# Nanobody substitutions against an antibiotic biosynthesis monooxygenase

The target is an antibiotic biosynthesis monooxygenase from a Steroidobacteraceae bacterium.

Target sequence: MYRIVWEYDVRPEQITQFEQVYSSEGLWAQFFRNSADYIGTELFRATGETRRYITLDRWRSRAAYEAFRKTFAADYAHLDEWCERLVEHERTLGVTDDGKD

Starting nanobody, numbered sequentially: QVQLAETGGGLVQPGGARTLSCAASESLSDFIAMGWYRQAPGKPRELVAEIIRPWYLLYGDSLKGRFTISRDNAANTVNLQMNNLAPEDTALYYCNAFRVLDGVRLNYWGQGTQVTVSS

Structure prediction before any mutation:
């Protein structure tokens, strides 16, 4: 199991759209489902915060995630560029790998 | 220069329907995203619907399933079908196209087409 954790500072006027795009059934989740090795995404809002969010992306393995990134590199970049309008800042908090690939 | 031309606006009765069309001066495949935004007087511009490459659709939460965006590659247009229109839908409707060219994020806007729902 390979897990990727992201943190976002969301633009105040874009919160509703951000939640639609980054939810477990949103734009990114639909895009990642082009891989059978994508498991899912969870979206969390920080307690007491109105604009800070965390996503947890789950993949069967690091190799599967990296293969997806290679295969879909152009589409990934296009979505990433469009999504810049939703957030002020984003950062990877980290990854975890249980080594089962 | 990229040009976007909106058509299909006008006066409509409550409960009525209307299709807006946006013709682009370049191939639709040149853009990462195309869509429709609207602005009522004294309010900020808001998203109505967007098509994001390769095929993802995004709607504003005020649509309530009444609006449908589609792409017509043969006509090189992006169309917005609006059903069950209400006075709250009265606004200037803008076509938008987005791309990255040479590392620069570029947004193109049409001049807008007015949709007025009579009370």
């Amino acid at each position: 199991m390979y897990r990727i954790v992201w943190e976002y500072d969301v633009r105040p006027e874009q919160i509703t759209q951000f939640e639609q795009v980054y939810s477990s059934e949103g734009l990114w989740a639909q895009f990642f489902r082009n891989s059978a090795d994508y498991i899912g995404t969870e979206l969390f809002r920080a307690t007491g915060e109105t604009r800070r969010y965390i996503t947890l992306d789950r993949w069967r393995s690091r190799a599967a995630y990296e293969a997806f990134r290679k295969t879909f590199a152009a589409d990934y970049a296009h979505l990433d560029e469009w999504c810049e309008r939703l957030v002020e800042h984003e950062r990877t908090l980290g990854v975890t790998d249980d080594g089962k690939d | 220069q990229v040009q976007l031309a909106e058509t299909g606006g006008g006066l409509v009765q409550p409960g009525g329907a209307r299709t807006l069309s946006c013709a682009a001066s370049e191939s639709l495949s040149d853009f990462i995203a195309m869509g429709w935004y609207r602005q009522a007087p004294g309010k900020p511009r808001e998203l109505v619907a967007e098509i994001i490459r390769p095929w993802y659709l995004l709607y504003g939460d005020s649509l309530k399933g009444r609006f449908t965006i589609s792409r017509d590659n043969a006509a090189n247009t992006v169309n917005l079908q609006m059903n069950n229109l209400a006075p709250e839908d009265t606004a200037l409707y803008y076509c938008n196209a987005f791309r990255v060219l040479d590392g620069v994020r570029l947004n193109y806007w049409g001049q807008g087409t007015q949709v007025t729902v009579s009370s």

All structures and outcomes here are computed, and no binding has been measured.

## Trial 1: I52L and V100N

The starting nanobody is the first template, the best design so far. Its Ile52 (CDR2) rests against target Leu79 and Trp82, and its Val100 (CDR3) against target Glu81. How should the variant rank in predicted binding?

Result: Far below the template, which stays. No reliable pose emerges. Leucine's different branching or asparagine's polarity may spoil the fit.

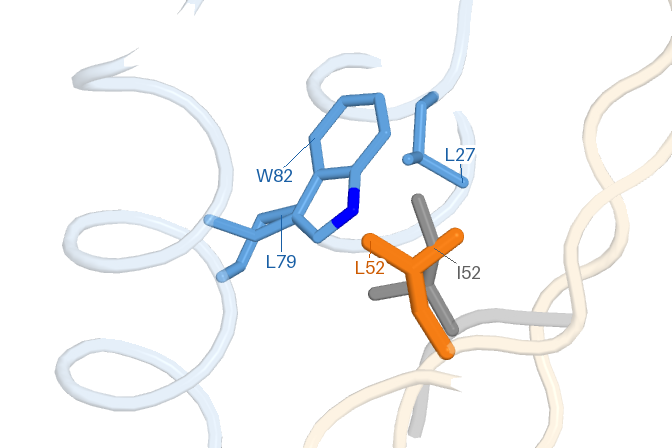
I52L near target Leu27, Leu79 and Trp82, with the old side chain gray, the new one orange and target residues blue. Each close-up shows one of several predicted models, with close polar atoms joined by dashes; the text counts only contacts that most of the models share.

## Trial 2: Y56I and Y59Q

In CDR2, Tyr56 contacts target Leu27, Phe31 and Leu79 and hydrogen-bonds to target Asn34, while Tyr59 grazes target Gln20. How is the computed favourability of binding affected?

Result: It falls sharply, and the template stays. The binder has no dependable placement. Isoleucine may cover the hydrophobic patch less well than a ring, though Y59Q could contribute.

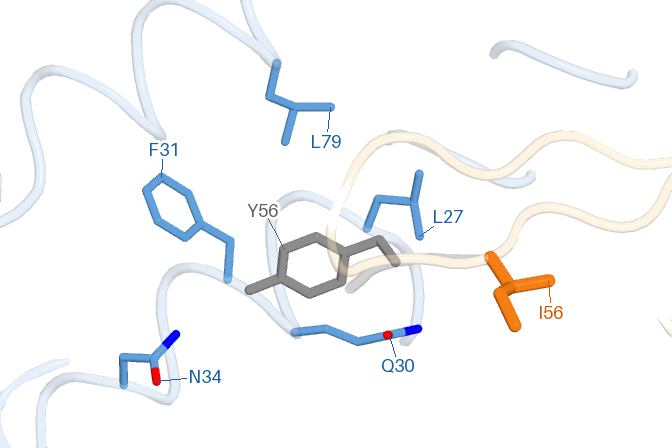
Y56I with target Leu27, Gln30, Phe31, Asn34 and Leu79.

## Trial 3: P54E and L58A

In CDR2, Pro54 touches target Asp75, and Leu58 nestles among target Gln17, Gln20, Val21 and Trp82. Does predicted binding go up, go down or stay flat?

Result: Far down, so neither substitution is kept. The pose is uncertain. Alanine may leave a cavity, and glutamate may be repelled by Asp75.

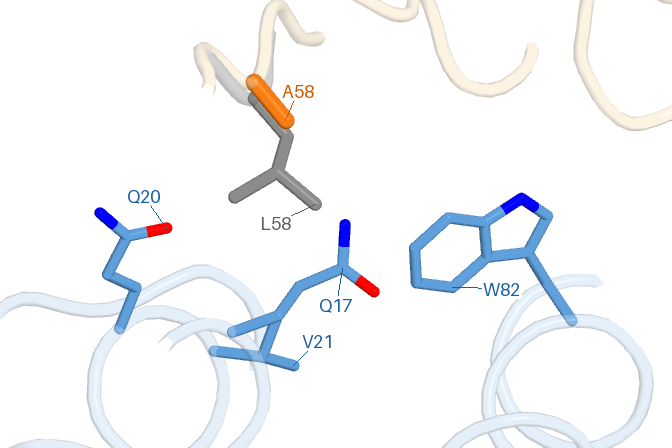
L58A, overlaid on the template's pose, with target Gln17, Gln20, Val21 and Trp82.

## Trial 4: E50R and P54K

CDR2's Glu50 lies against target Trp82 and hydrogen-bonds to it, while Pro54 meets target Asp75. Does predicted binding weaken?

Result: Yes, greatly, and the template stays. No convincing complex forms. Arginine may crowd Trp82, or losing proline may loosen the loop.

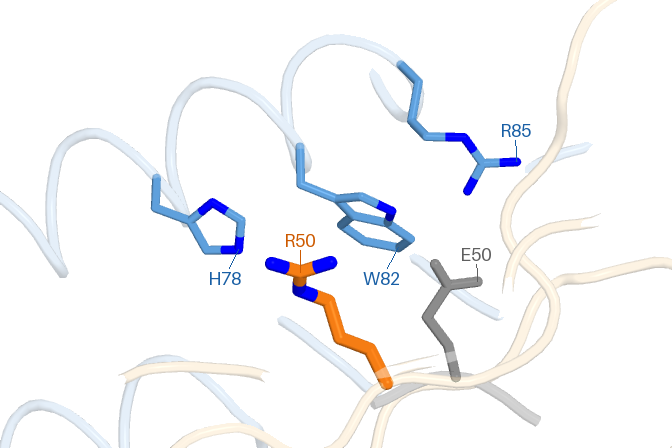
E50R with target His78, Trp82 and Arg85.

## Trial 5: R105F

Arg105 in CDR3 forms a salt bridge with target Glu81 and touches target Glu84. Where does the variant rank in predicted binding?

Result: Far below the template, which stays. The pose becomes unreliable. This lone substitution suggests that the acidic patch needs a positive partner, which phenylalanine cannot supply.

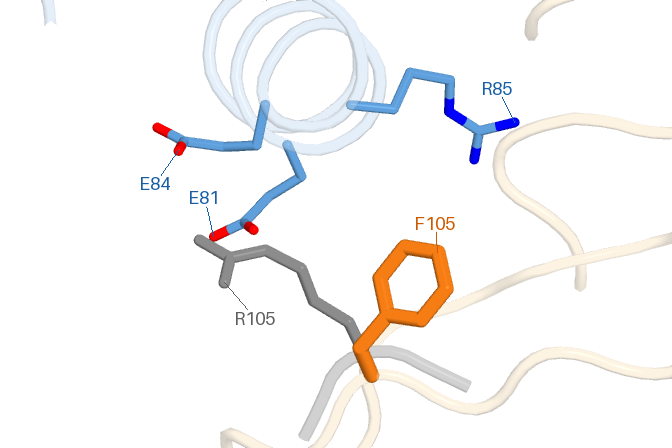
R105F, overlaid on the template's pose, with target Glu81, Glu84 and Arg85.

## Trial 6: Y56R and L58F

Tyr56 covers target Leu27, Phe31 and Leu79, and Leu58 contacts target Gln17, Gln20, Val21 and Trp82. What happens to the computed favourability of binding?

Result: It drops steeply, and both are discarded. No trustworthy pose is found. Arginine brings charge to a hydrophobic patch, and phenylalanine may be too bulky for leucine's niche; either could be responsible.

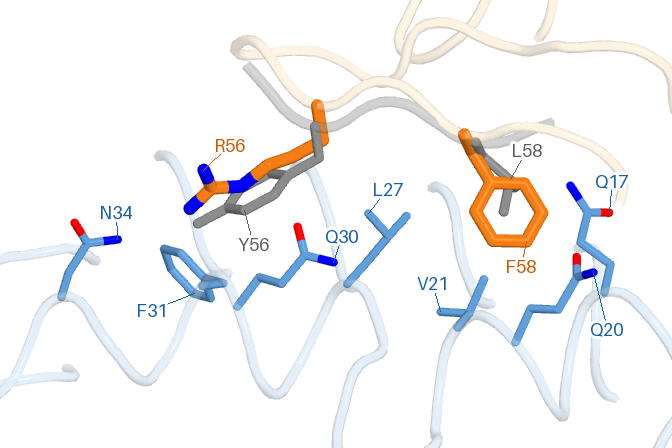
Y56R and L58F with target Gln17, Gln20, Val21, Leu27, Gln30, Phe31 and Asn34.

## Trial 7: Y56F

Tyr56 sets its ring against target Leu27, Phe31 and Leu79 and hydrogen-bonds to target Asn34. Is predicted binding up, down or flat?

Result: Up, and this variant becomes the template. Phe56 keeps the hydrophobic contacts and loses the hydrogen bond. The ring appears to do the work, while the hydroxyl may not repay the cost of shedding water in this pose.

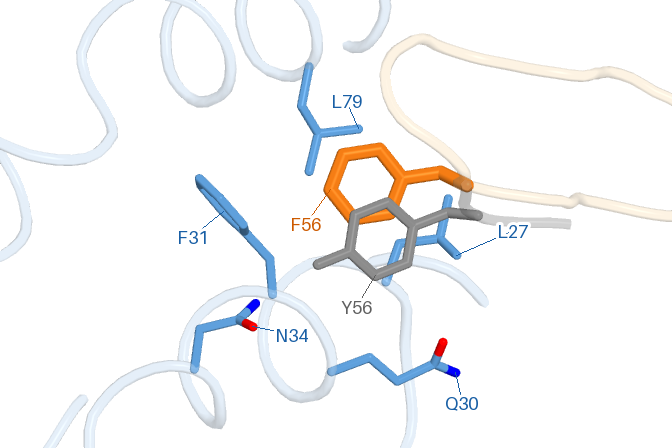
Y56F with target Leu27, Gln30, Phe31, Asn34 and Leu79.

## Trial 8: E50T

Glu50 both touches and hydrogen-bonds to target Trp82. Does modelled binding go down?

Result: No, it goes up, and E50T joins the template. Thr50 still touches Trp82, without the hydrogen bond. A small, neutral side chain is probably easier to bury beside the indole ring than a carboxylate.

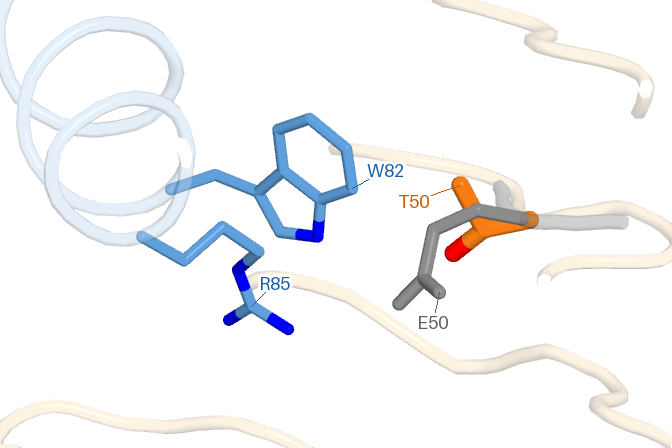
E50T with target Trp82 and Arg85.

## Trial 9: A33S and R53M

Ala33 in CDR1 only brushes target Trp82, and Arg53 in CDR2 leans on target His78. How should the variant rank in predicted binding?

Result: Above the template, which it replaces. Ser33 contacts and hydrogen-bonds to Trp82, and Met53 settles against target Asp75 and Leu79. Binder Ile32 now reaches Trp82, Ile52 trades Leu79 for target Leu27, and Trp55 also meets Leu27. Thr50 loses its hold on Trp82, as does Pro54 on Asp75. Either the new hydrogen bond or methionine's nonpolar contact could explain the gain.

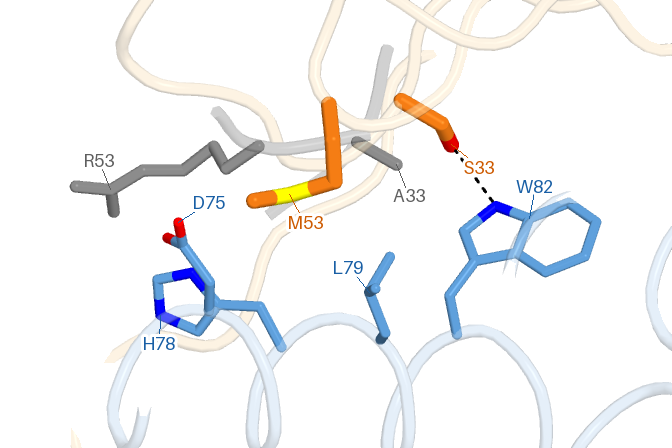
R53M and A33S with target Asp75, His78, Leu79 and Trp82.

## Trial 10: M34V and F56Y

Met34 in CDR1 makes no lasting target contact, and Phe56 now lies against target Val21, Gly26, Leu27 and Gln30. How does the computed favourability of binding change?

Result: It rises, and both substitutions enter the template. Val34 also lacks steady contact, while Tyr56 keeps Gly26, Leu27 and Gln30 but loses Val21. The contacts do not explain the gain. The ring's new surroundings may tolerate a hydroxyl better than in trial 7, or valine may help indirectly.

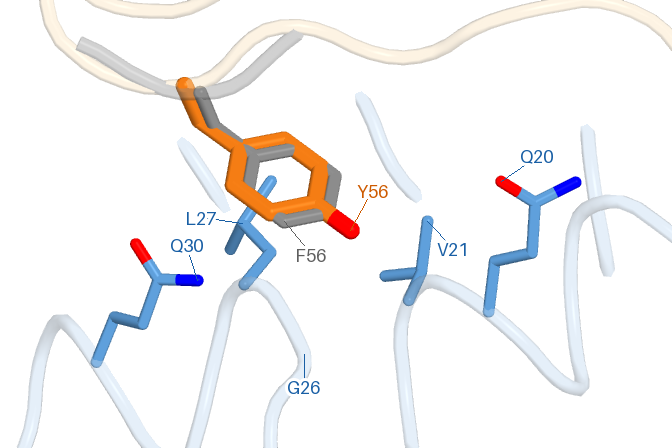
F56Y with target Gln20, Val21, Gly26, Leu27 and Gln30.

## Trial 11: Y56Q

Tyr56 lies across target Gly26, Leu27 and Gln30. Up, down or flat: how does predicted binding respond?

Result: Far down, and the template stays. Gln56 hydrogen-bonds to the Leu27 backbone and touches target Leu79. Binder Ile32, Tyr37 and Thr50 gain contacts, but Ser33 loses its packing with target Trp82, Leu47 with target Gln17, and Ile52 with Leu27. A hydrogen bond apparently cannot replace the broad aromatic surface.

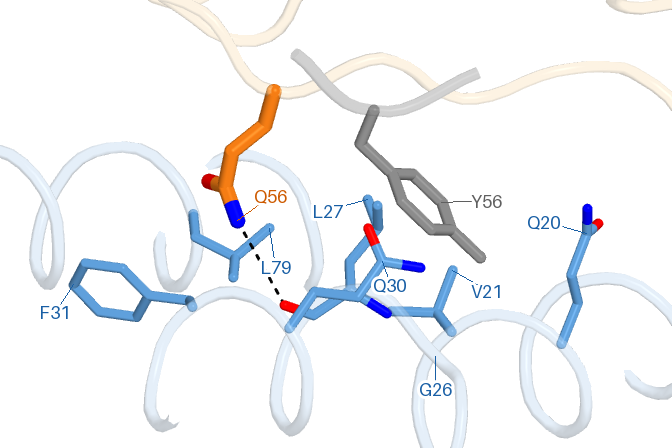
Y56Q with target Gln20, Val21, Gly26, Leu27, Gln30, Phe31 and Leu79.

## Trial 12: L58V and V100E

Leu58 fits among target Gln17, Gln20, Val21 and Trp82, and Val100 touches target Glu81. Is binding predicted to weaken?

Result: Yes, greatly, so neither is kept. Val58 reaches only Gln17, Glu100 still touches Glu81, and Tyr56 gains a hydrogen bond to the target's Leu27 backbone. Valine seems too short for the niche, and the adjacent negative charges may add a penalty.

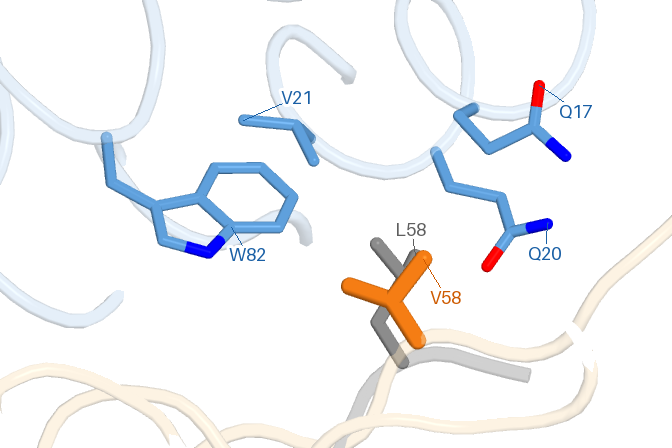
L58V with target Gln17, Gln20, Val21 and Trp82.

## Trial 13: M53S and N107A

Met53 rests on target Asp75 and Leu79, while Asn107 in CDR3 grazes target Arg85. Where does the variant rank in predicted binding?

Result: Far below the template, which stays. Its placement is uncertain. Serine probably lacks methionine's nonpolar reach, although N107A may also matter.

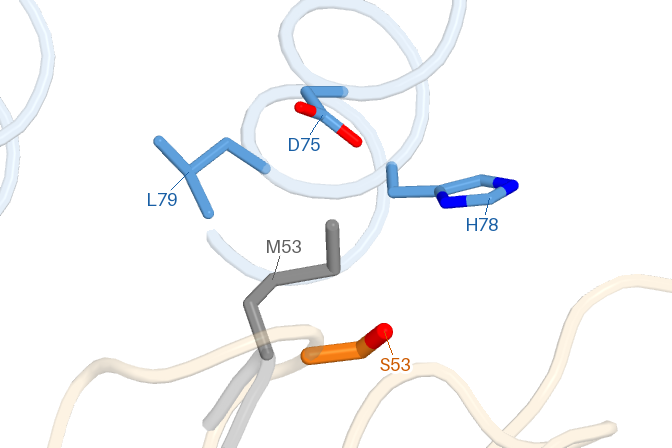
M53S with target Asp75, His78 and Leu79.

## Trial 14: R105E

Arg105 now forms salt bridges with target Glu81 and Glu84. How is the computed favourability of binding affected?

Result: It falls sharply, and the template stays. The pose shifts, leaving Glu105 in only faint contact with Glu84. Lost salt bridges and like-charge repulsion are the likely causes, consistent with the need for positive charge suggested by R105F.

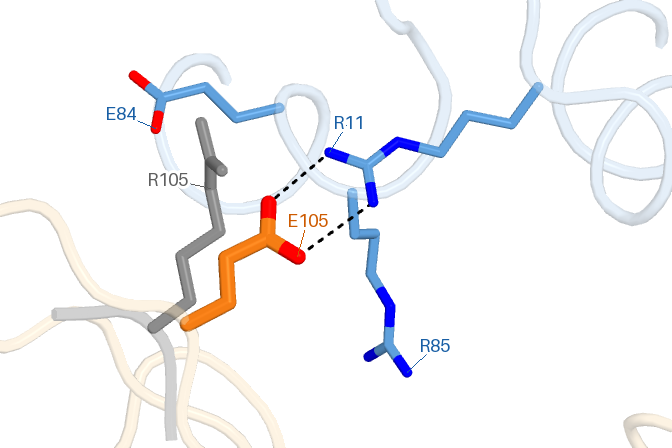
R105E, with the old binder overlaid on the new pose, near target Arg11, Glu84 and Arg85.

## Trial 15: T50W and F98E

Thr50 only skims target Trp82, while Phe98 in CDR3 contacts target Glu81, Trp82 and Arg85. Does predicted binding rise, fall or stay flat?

Result: It falls a long way, and both are discarded. Trp50 contacts Trp82 and Arg85, and Glu98 forms a salt bridge with Arg85. However, Leu58 loses Trp82, and Arg105 exchanges its Glu81 salt bridge for a bond to that residue's backbone, ending up near the like-charged Arg85. Added bulk at 50 or the missing ring at 98 may disturb these neighbours.

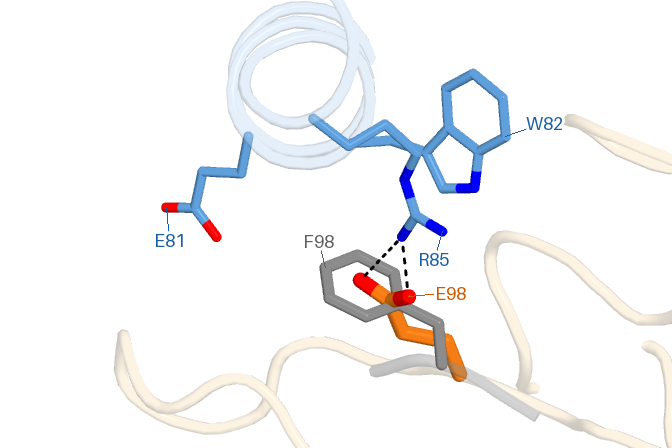
F98E with target Glu81, Trp82 and Arg85.

## Trial 16: I52M and V100H

Ile52 spans target Leu27 and Trp82, and Val100 sits against target Glu81. Does modelled binding go down?

Result: Yes, steeply, and the template stays. No reliable pose emerges. As in trial 1, compact, β-branched side chains may fit best, but the positions change together, so their effects cannot be separated.

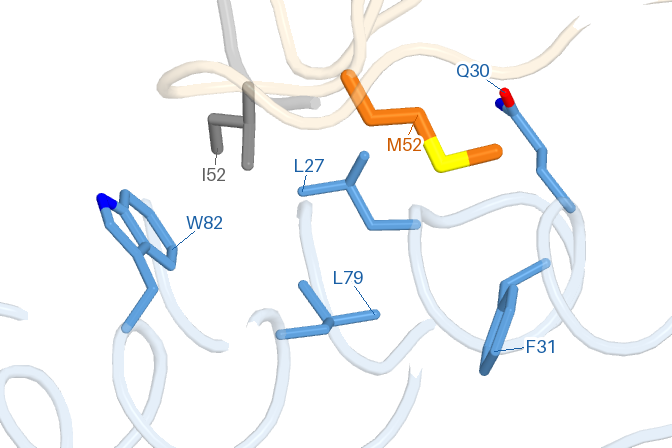
I52M with target Leu27, Gln30, Phe31, Leu79 and Trp82.

## Trial 17: Y56K and N107S

Tyr56 covers target Gly26, Leu27 and Gln30, and Asn107 lightly touches target Arg85. How should the variant rank in predicted binding?

Result: Far below the template, which stays. The pose is doubtful. Losing the aromatic ring is the likelier cause, given Y56Q, though N107S is not tested alone.

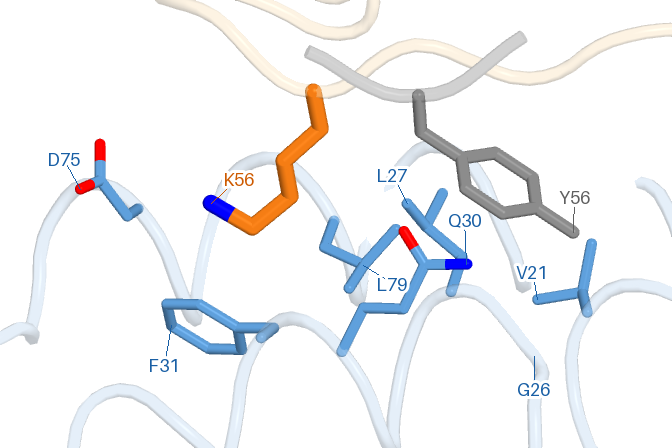
Y56K with target Val21, Gly26, Leu27, Gln30, Phe31, Asp75 and Leu79.

## Trial 18: W55S and N107D

Trp55 in CDR2 lies against target Leu27, Gln30 and Phe31, while Asn107 brushes target Arg85. What happens to the computed favourability of binding?

Result: It drops greatly, and neither is kept. No convincing complex forms. Serine probably leaves the hydrophobic patch uncovered, and any attraction between Asp107 and Arg85 fails to compensate.

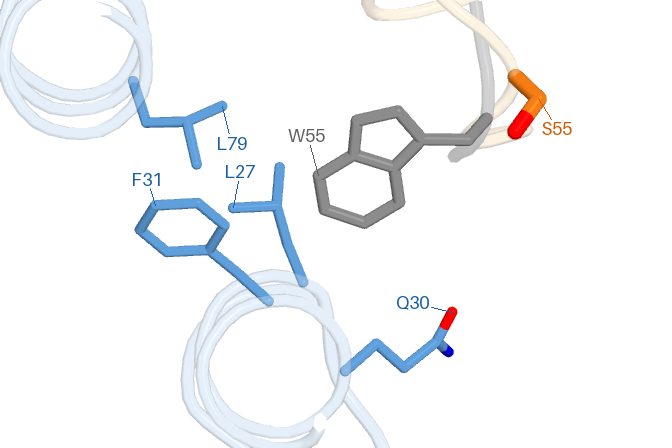
W55S, overlaid on the template's pose, with target Leu27, Gln30, Phe31 and Leu79.

## What the target wants from a binder

The best design comes from trial 10. It carries A33S, M34V, E50T and R53M, with Tyr56 restored. Its modelled interface is confident, and its predicted binding is far better than the starting nanobody's.

Final sequence: QVQLAETGGGLVQPGGARTLSCAASESLSDFISVGWYRQAPGKPRELVATIIMPWYLLYGDSLKGRFTISRDNAANTVNLQMNNLAPEDTALYYCNAFRVLDGVRLNYWGQGTQVTVSS

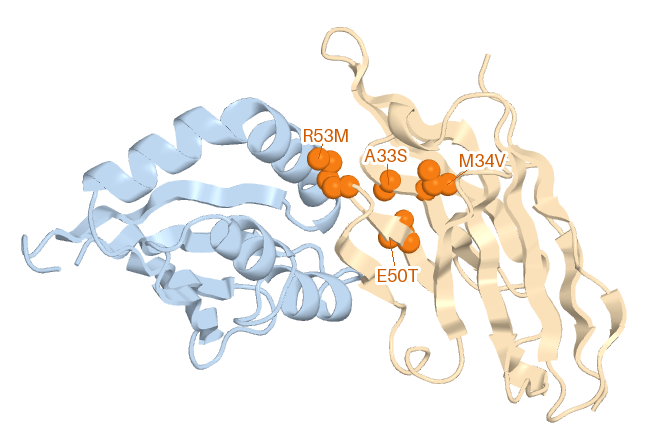
The final complex, with the target pale blue, the binder pale orange and side chains that differ from the start as orange spheres.

The predictions favour nonpolar coverage of the target's helical surface around Leu27, Phe31, Leu79 and Trp82, mostly by CDR2. Single substitutions give the clearest guidance: an aromatic ring at binder position 56, a small neutral residue at 50, and a positive arginine at 105 facing target Glu81 and Glu84.

Paired substitutions offer more tentative support. The models favour binder Ser33 hydrogen-bonding to target Trp82, with Ile52, Leu58 and Phe98 around that ring, Met53 reaching target Leu79, Trp55 covering target Leu27 and Phe31, and Val100 beside target Glu81.

The predictions argue against removing the charge at 105, replacing the ring at 56 with a nonaromatic side chain, placing bulk or charge at 50, and shrinking the large nonpolar residues. A new hydrogen bond or salt bridge is not expected to make up for lost packing.